# Substitutions in a minibinder against a DUF600 family protein

The target was a DUF600 family protein from Hymenobacteraceae.

Target sequence: MSPKVKGDIEKLIGYSIDFAETLLLGSGEYYPFGSKISSSGELTPLSYFDEEEFPESQKIINGLTSVFEDALNKKEVRAYCIAYDVRVKNEKYDAATDALLLSIKHEDVEGRLTYYYPYELGNNKKLEFLEPWGEHEN

Starting binder sequence: QLSEEEEERIEREVDEEMEKIEEEFEKKKDEKTAVILEFPPGKDGDDPGIRFKLLPSDSSLDLRVMLRRIRWAIAQFLVWMRLRR

All structures and binding effects described here came from computation, not from experiment.

## Alanine in place of Asp62

Alanine in place of the binder's Asp62 was expected to hurt binding severely. The aspartate, in a loop, had only grazed the target's Glu51, and the mutant could not be placed reliably on the target. So faint a contact did not explain the loss, and the starting design remained the parent sequence.

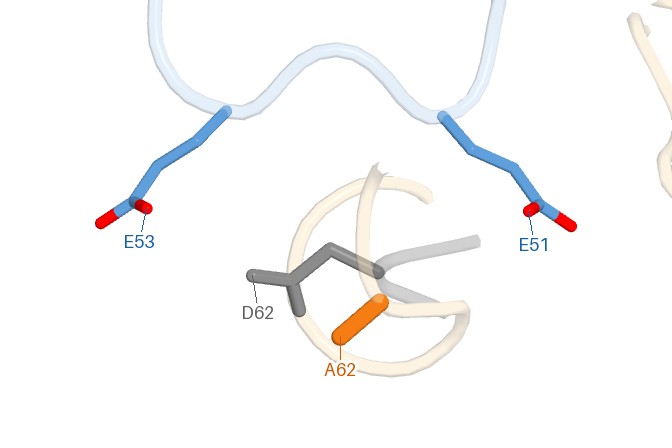
Alanine in place of Asp62, with the old side chain gray, the new one orange, and target residues Glu51 and Glu53 blue. Each close-up shows one of several predicted models, with close polar atoms joined by dashes; some don't hold up in repeat predictions, and the text doesn't count them.

## Proline in place of Phe39

Proline in place of Phe39 was predicted to hurt badly and was discarded. Phe39, in the binder's first strand, had rested on the target's Pro45 and hydrogen-bonded to it backbone to backbone. Proline lacks an amide hydrogen and fits poorly in strands, so disrupted pairing may explain why no dependable complex emerged.

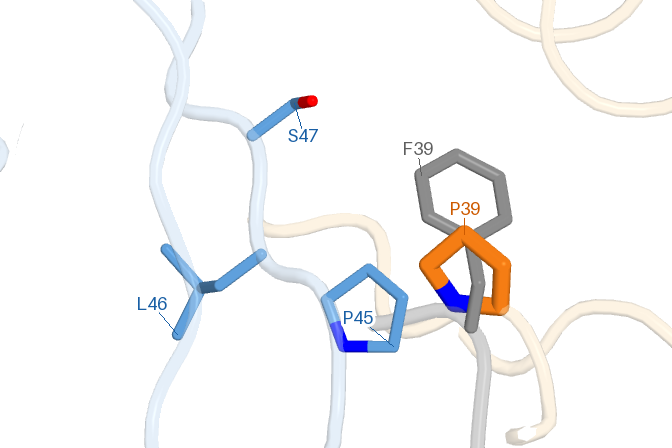
Proline in place of Phe39, beside target residues Pro45, Leu46 and Ser47.

## Glutamate in place of Ala34, tyrosine in place of Phe39, phenylalanine in place of Ala73

Together, these substitutions were expected to hurt greatly, and none was kept. The binder's strand residues Ala34 and Phe39 had lain against the target's Tyr48 and Pro45, respectively, while Ala73, in its second helix, met target Phe49. Enlarging all three may have crowded the interface, but the mutant's position was uncertain and no single change could be blamed.

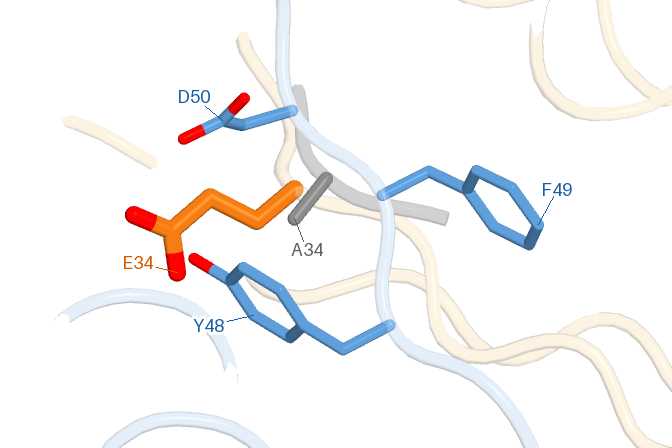
Glutamate in place of Ala34, with target residues Tyr48, Phe49 and Asp50.

## Tyrosine in place of Leu37

With tyrosine in place of Leu37, predicted binding was badly hurt, so leucine stayed. This binder strand residue had paired its backbone with the target's Ser47 and leaned on target Phe49. The mutant had no well-defined binding mode, perhaps because the space beside Phe49 could not hold a phenol ring.

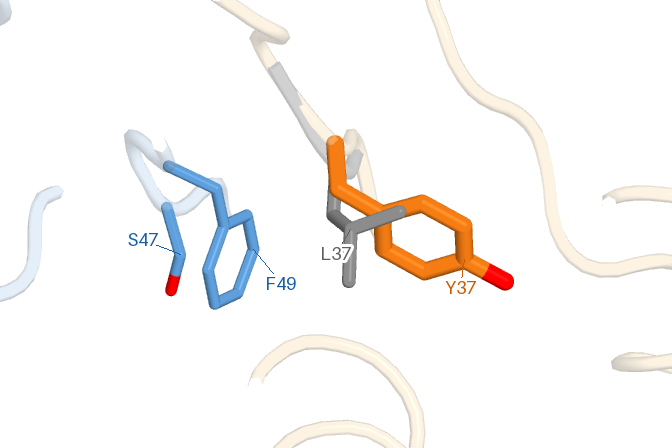
Tyrosine in place of Leu37, near target residues Ser47 and Phe49.

## Isoleucine in place of Leu37, glutamine in place of Trp72, tryptophan in place of Phe77

This combination was expected to hurt and was set aside. Ile37 preserved the contacts with the target's Ser47 and Phe49, and Trp77 still touched target Phe19 and Pro45. Gln72, however, lost the hold that tryptophan had on Leu23 and Ser27 of the target helix. That lost packing was a plausible cause, although a poorer fit at either other position could have contributed.

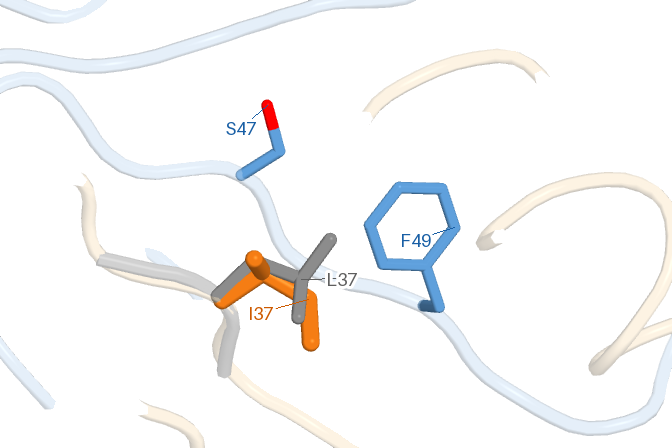
Isoleucine in place of Leu37, with target residues Ser47 and Phe49.

## Arginine in place of Leu63, asparagine in place of Trp80, histidine in place of Arg84

These substitutions were jointly expected to help, and the mutant became the parent sequence. In the binder's second helix, Leu63 had scarcely reached the target's Glu51, whereas arginine formed a salt bridge with it, a natural match for an acidic loop.

Trp80 had covered Tyr15, Asp18, Phe19 and Thr22 of the target helix. The smaller asparagine retained only Phe19 and Thr22 but hydrogen-bonded to the latter. His84 settled against target Asp18, where Arg84 had found no lasting partner. The net gain came even though binder Phe77 lost touch with target Phe19 and binder Arg51 approached the like-charged target Lys36. The share owed to each substitution was unresolved.

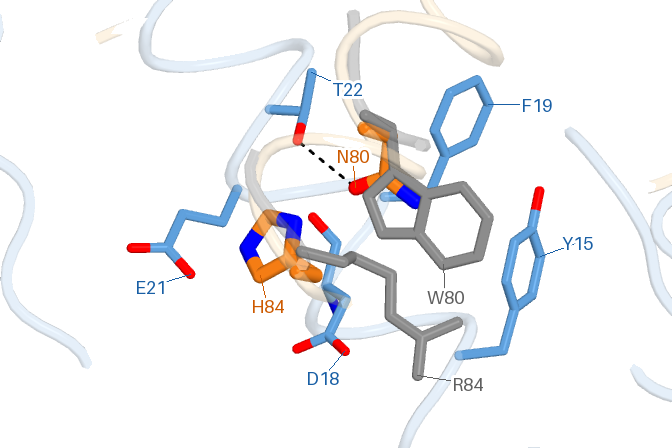
Asparagine in place of Trp80 and histidine in place of Arg84, with target residues Tyr15, Asp18, Phe19, Glu21 and Thr22.

## Histidine in place of Lys32, methionine in place of Pro41, phenylalanine in place of Ala73

Relative to the new parent sequence, this set was predicted to hurt, and it was dropped. In the binder's loops, His32 gave up a marginal contact with target Glu51, and Met41 lay on target Pro45 where proline had met Glu42. Phe73 reached beyond the target's Phe49 to Phe19, Phe33 and Ser47, while binder Phe77 and Val79 picked up target Phe19 and Thr22. The broader packing offered no clear reason for the decline.

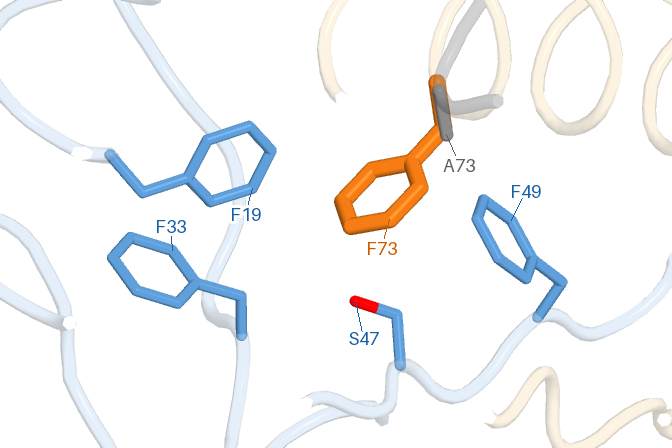
Phenylalanine in place of Ala73, among target residues Phe19, Phe33, Ser47 and Phe49.

## Proline in place of Ser60

Proline in place of Ser60 was expected to make little difference, and the parent sequence stood. Either residue in this binder loop merely brushed the target's Glu51 and Glu52, which may explain the tolerance. Added packing between binder Arg63 and target Glu51 brought no evident benefit.

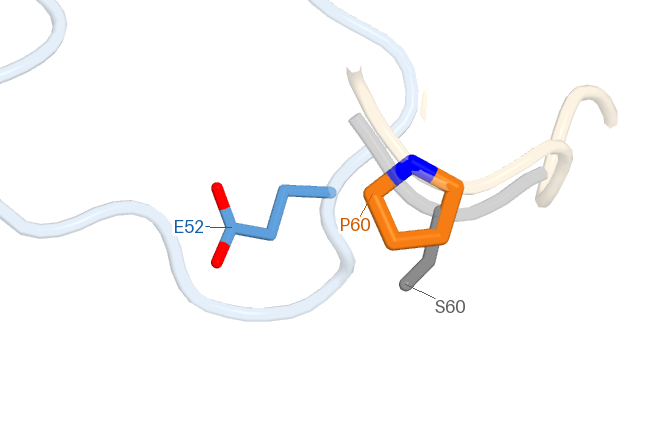
Proline in place of Ser60, near target residue Glu52.

## Arginine in place of Glu38, lysine in place of Arg69, aspartate in place of Asn80

The prediction was that these changes would hurt severely, and they were rejected. Binder Glu38 had formed a salt bridge with target Lys36 and touched Leu46. Arg69 had lain against the target's Phe49 and Pro55, paired with Asp50 and hydrogen-bonded to the Glu52 backbone, while Asn80 had bonded to target Thr22.

No trustworthy arrangement was found for the mutant. Repulsion between Arg38 and target Lys36, repulsion between Asp80 and target Asp18, or lysine's more limited hydrogen bonding could each have played a part.

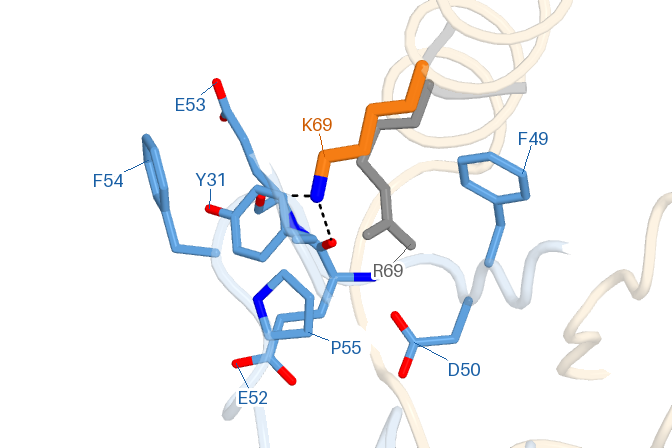
Lysine in place of Arg69, with target residues Tyr31, Phe49, Asp50, Glu52, Glu53, Phe54 and Pro55.

## Glutamine in place of Ala73

Glutamine in place of Ala73 was expected to help and entered the parent sequence. From the binder's second helix, alanine had reached only the target's Phe49. Glutamine kept that contact, extended to target Phe19 and Ser47, and hydrogen-bonded to the serine. Nearby, binder Gln76 and Phe77 closed onto target Phe19, and Val79 onto target Thr22.

The site apparently suited a flexible chain that could lie between aromatic rings and offer Ser47 a polar partner. Phenylalanine had reached the same residues without that bond, though its accompanying substitutions blurred the comparison.

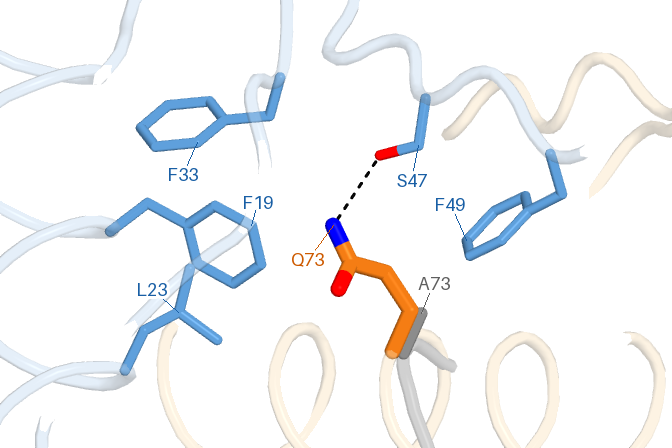
Glutamine in place of Ala73, among target residues Phe19, Leu23, Phe33, Ser47 and Phe49.

## Isoleucine in place of Val35

Predicted binding was hurt by isoleucine in place of Val35, leaving the parent sequence unchanged. Both residues paired the binder strand with the backbone of target Phe49, and isoleucine also pressed against that residue. Binder Ser59 gained contact with target Glu52, while binder Gln76 lost target Phe19. These small exchanges did not clearly account for the result.

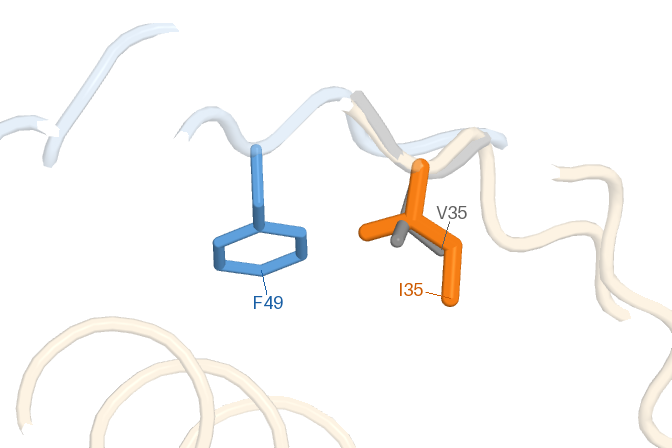
Isoleucine in place of Val35, beside target residue Phe49.

## Proline in place of Leu37

Proline in place of Leu37 was expected to hurt greatly and was not retained. Leucine had supplied backbone pairing with the target's Ser47 and a nonpolar surface for its Phe49. The mutant yielded no convincing complex, probably because proline interrupted the binder strand, much as inferred at position 39.

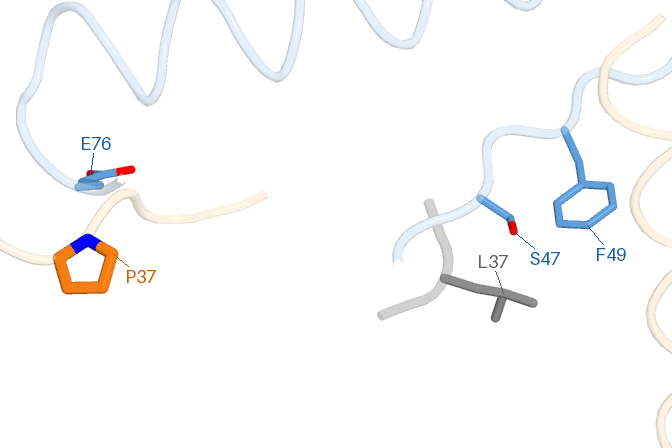
Proline in place of Leu37, laid onto the parent's pose, with target residues Ser47, Phe49 and Glu76.

## Serine in place of Val79

With serine in place of Val79, the expected effect was to hurt binding, so valine was kept. From the binder's second helix, valine had rested against the target's Thr22, whereas serine made no persistent contact. Threonine carries a methyl group as well as a hydroxyl, and the small polar serine presumably left that nonpolar surface uncovered.

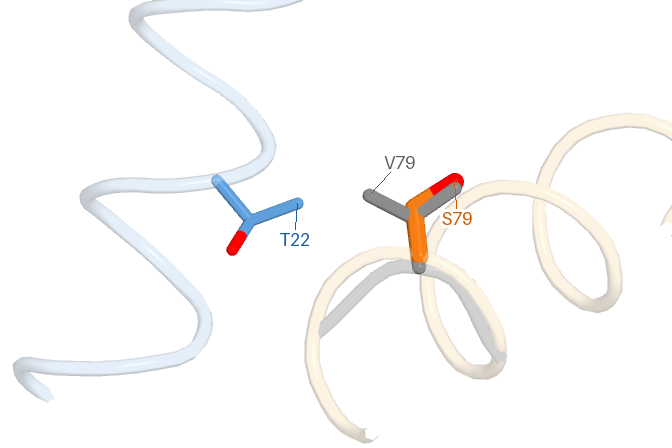
Serine in place of Val79, near target residue Thr22.

## Phenylalanine in place of Met66

Phenylalanine in place of Met66 was predicted to hurt and went no further. Both side chains reached from the binder's second helix to the target's Phe49, Asp50 and Glu51. However, binder Asp62 lost a backbone hydrogen bond to target Glu51, while binder His84 gained a hydrogen bond to target Glu21. The rigid ring may have disturbed a fit between the loops that flexible methionine allowed.

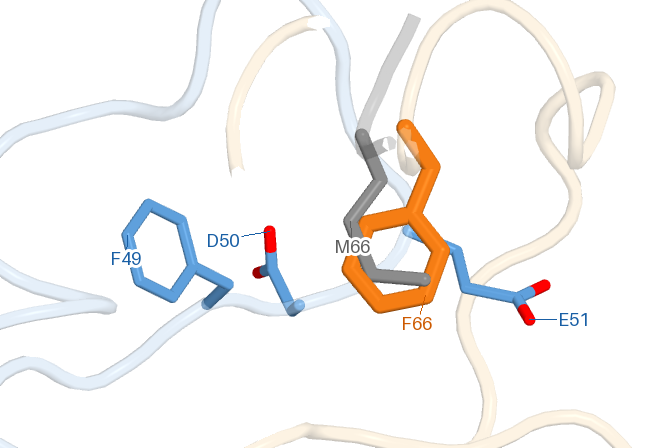
Phenylalanine in place of Met66, with target residues Phe49, Asp50 and Glu51.

## Tryptophan in place of Val35, lysine in place of Asp62, isoleucine in place of Arg69

Made together, these substitutions were expected to hurt badly, and all were discarded. Binder Val35 and Asp62 had paired with the backbones of target Phe49 and Glu51. Arg69 had hydrogen-bonded to the target backbone at Asp50 and Glu52, which an isoleucine side chain cannot do. That loss or the bulk of tryptophan might explain why the mutant lacked a clear docking position, but neither was examined alone.

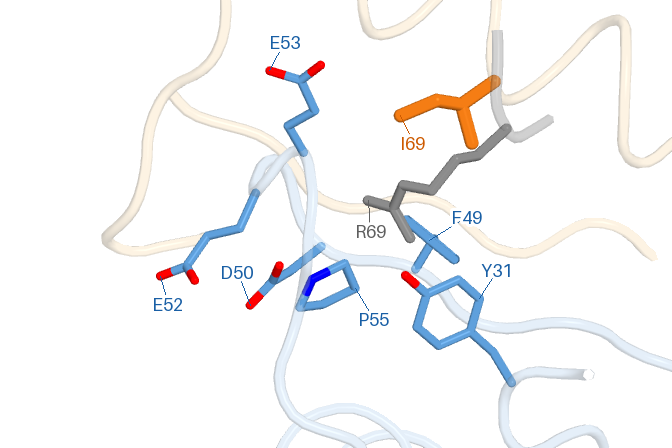
Isoleucine in place of Arg69, with target residues Tyr31, Phe49, Asp50, Glu52, Glu53 and Pro55.

## Alanine in place of Val65

Alanine in place of Val65 was expected to help and was carried forward. Each residue touched the target's Glu53, and the only other difference was that binder Pro41 left target Glu42, so the contacts did not explain the gain. Alanine favors helices more than valine does and may have steadied the start of the binder's second helix.

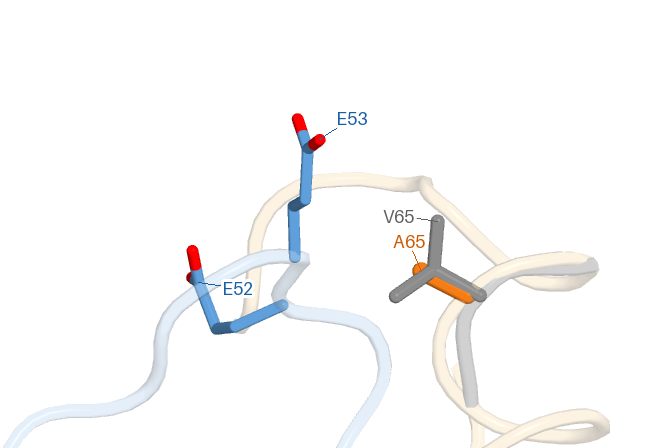
Alanine in place of Val65, beside target residues Glu52 and Glu53.

## Isoleucine in place of Val35, tyrosine in place of Pro40, alanine in place of Asp62, glutamate in place of Phe77

As a group, these were predicted to help, and all entered the parent sequence. Ile35 added packing against target Phe49, and Tyr40 met target Thr44 as proline had. Ala62 kept the backbone bond to target Glu51 and lay against Glu52 and Glu53, removing a negative charge from beside the latter. Glu77 preserved contact with the target's Phe19 and Pro45 while touching and hydrogen-bonding to its Tyr15. Elsewhere, binder Asp58 and Asn80 gained target Lys59 and Asp18, and binder Ser59 lost target Asp50.

Charge relief and the bond to Tyr15 were plausible contributors, but neither was isolated. Ile35 and Ala62 had each been expected to hurt alone in earlier parents, so their effects seemed to depend on the surrounding sequence.

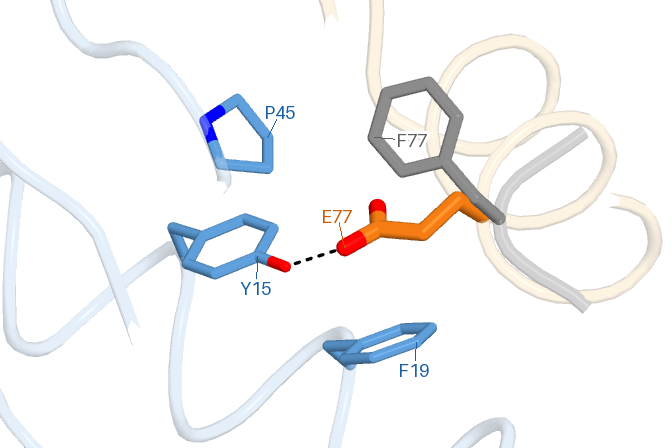
Glutamate in place of Phe77, with target residues Tyr15, Phe19 and Pro45.

## Valine in place of Ile70

Valine in place of Ile70 was expected neither to help nor to hurt appreciably, and isoleucine remained. The shorter side chain still reached from the binder helix to target Phe49, which apparently sufficed, although binder Ile36 and Ser59 lost their packing against target Tyr48 and Glu52.

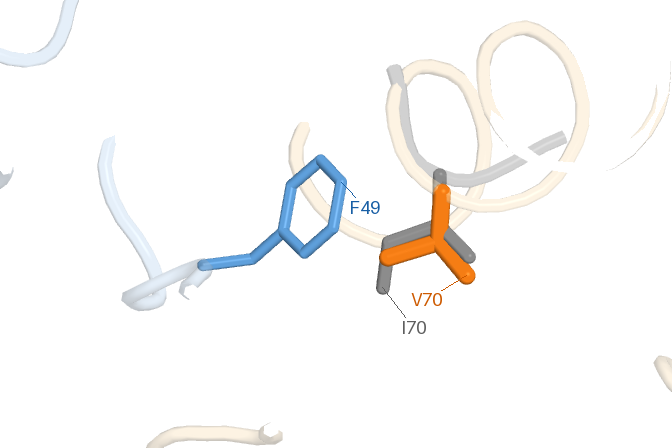
Valine in place of Ile70, beside target residue Phe49.

## The resulting sequence

The best design overall carried Ile35, Tyr40, Ala62, Arg63, Ala65, Gln73, Glu77, Asn80 and His84. Together these were expected to help binding greatly relative to the start, and the interface was modelled with confidence.

Final binder sequence: QLSEEEEERIEREVDEEMEKIEEEFEKKKDEKTAIILEFYPGKDGDDPGIRFKLLPSDSSLARRAMLRRIRWQIAQELVNMRLHR

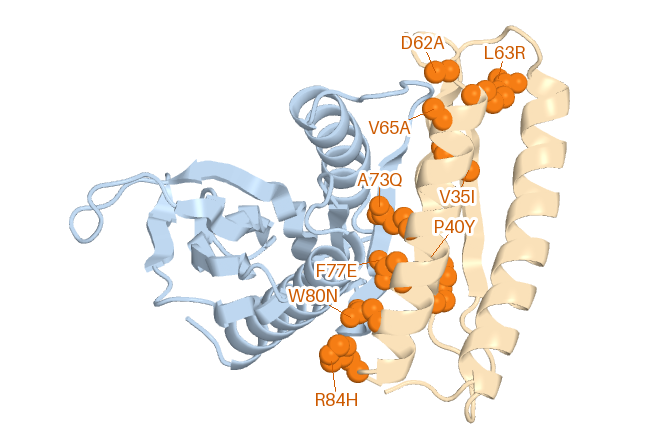
The whole final complex, with the target pale blue, the binder pale orange, and side chains that differ from the start as orange spheres.

## What the target asked of a binder

The predictions favored a binder strand whose residues 35, 37 and 39 paired with the backbone of target Phe49, Ser47 and Pro45. Alongside, nonpolar Ile36 covered the target's Leu46, Tyr48 and Val67, and Glu38 met its Lys36. Target Phe49 was the center of the packing, surrounded by binder side chains that included aliphatic Leu37 and Ile70 and flexible Met66.

At the target's acidic loop, the favored design offered Arg63 for a salt bridge, Arg69 for hydrogen bonds to the backbone, and small alanines at 62 and 65. Farther along, it used side chains that both packed and hydrogen-bonded: Gln73, Glu77 and Asn80 gathered around target Phe19 and bonded to the target's Ser47, Tyr15 and Thr22, respectively. Only Gln73 and Ala65 were predicted to help as single substitutions.

The predictions disfavored proline at binder positions 37 and 39, aromatic rings at 37 and 66, and serine at 79. Replacing Glu38 or Arg69 also looked risky, though that evidence came only from combined substitutions.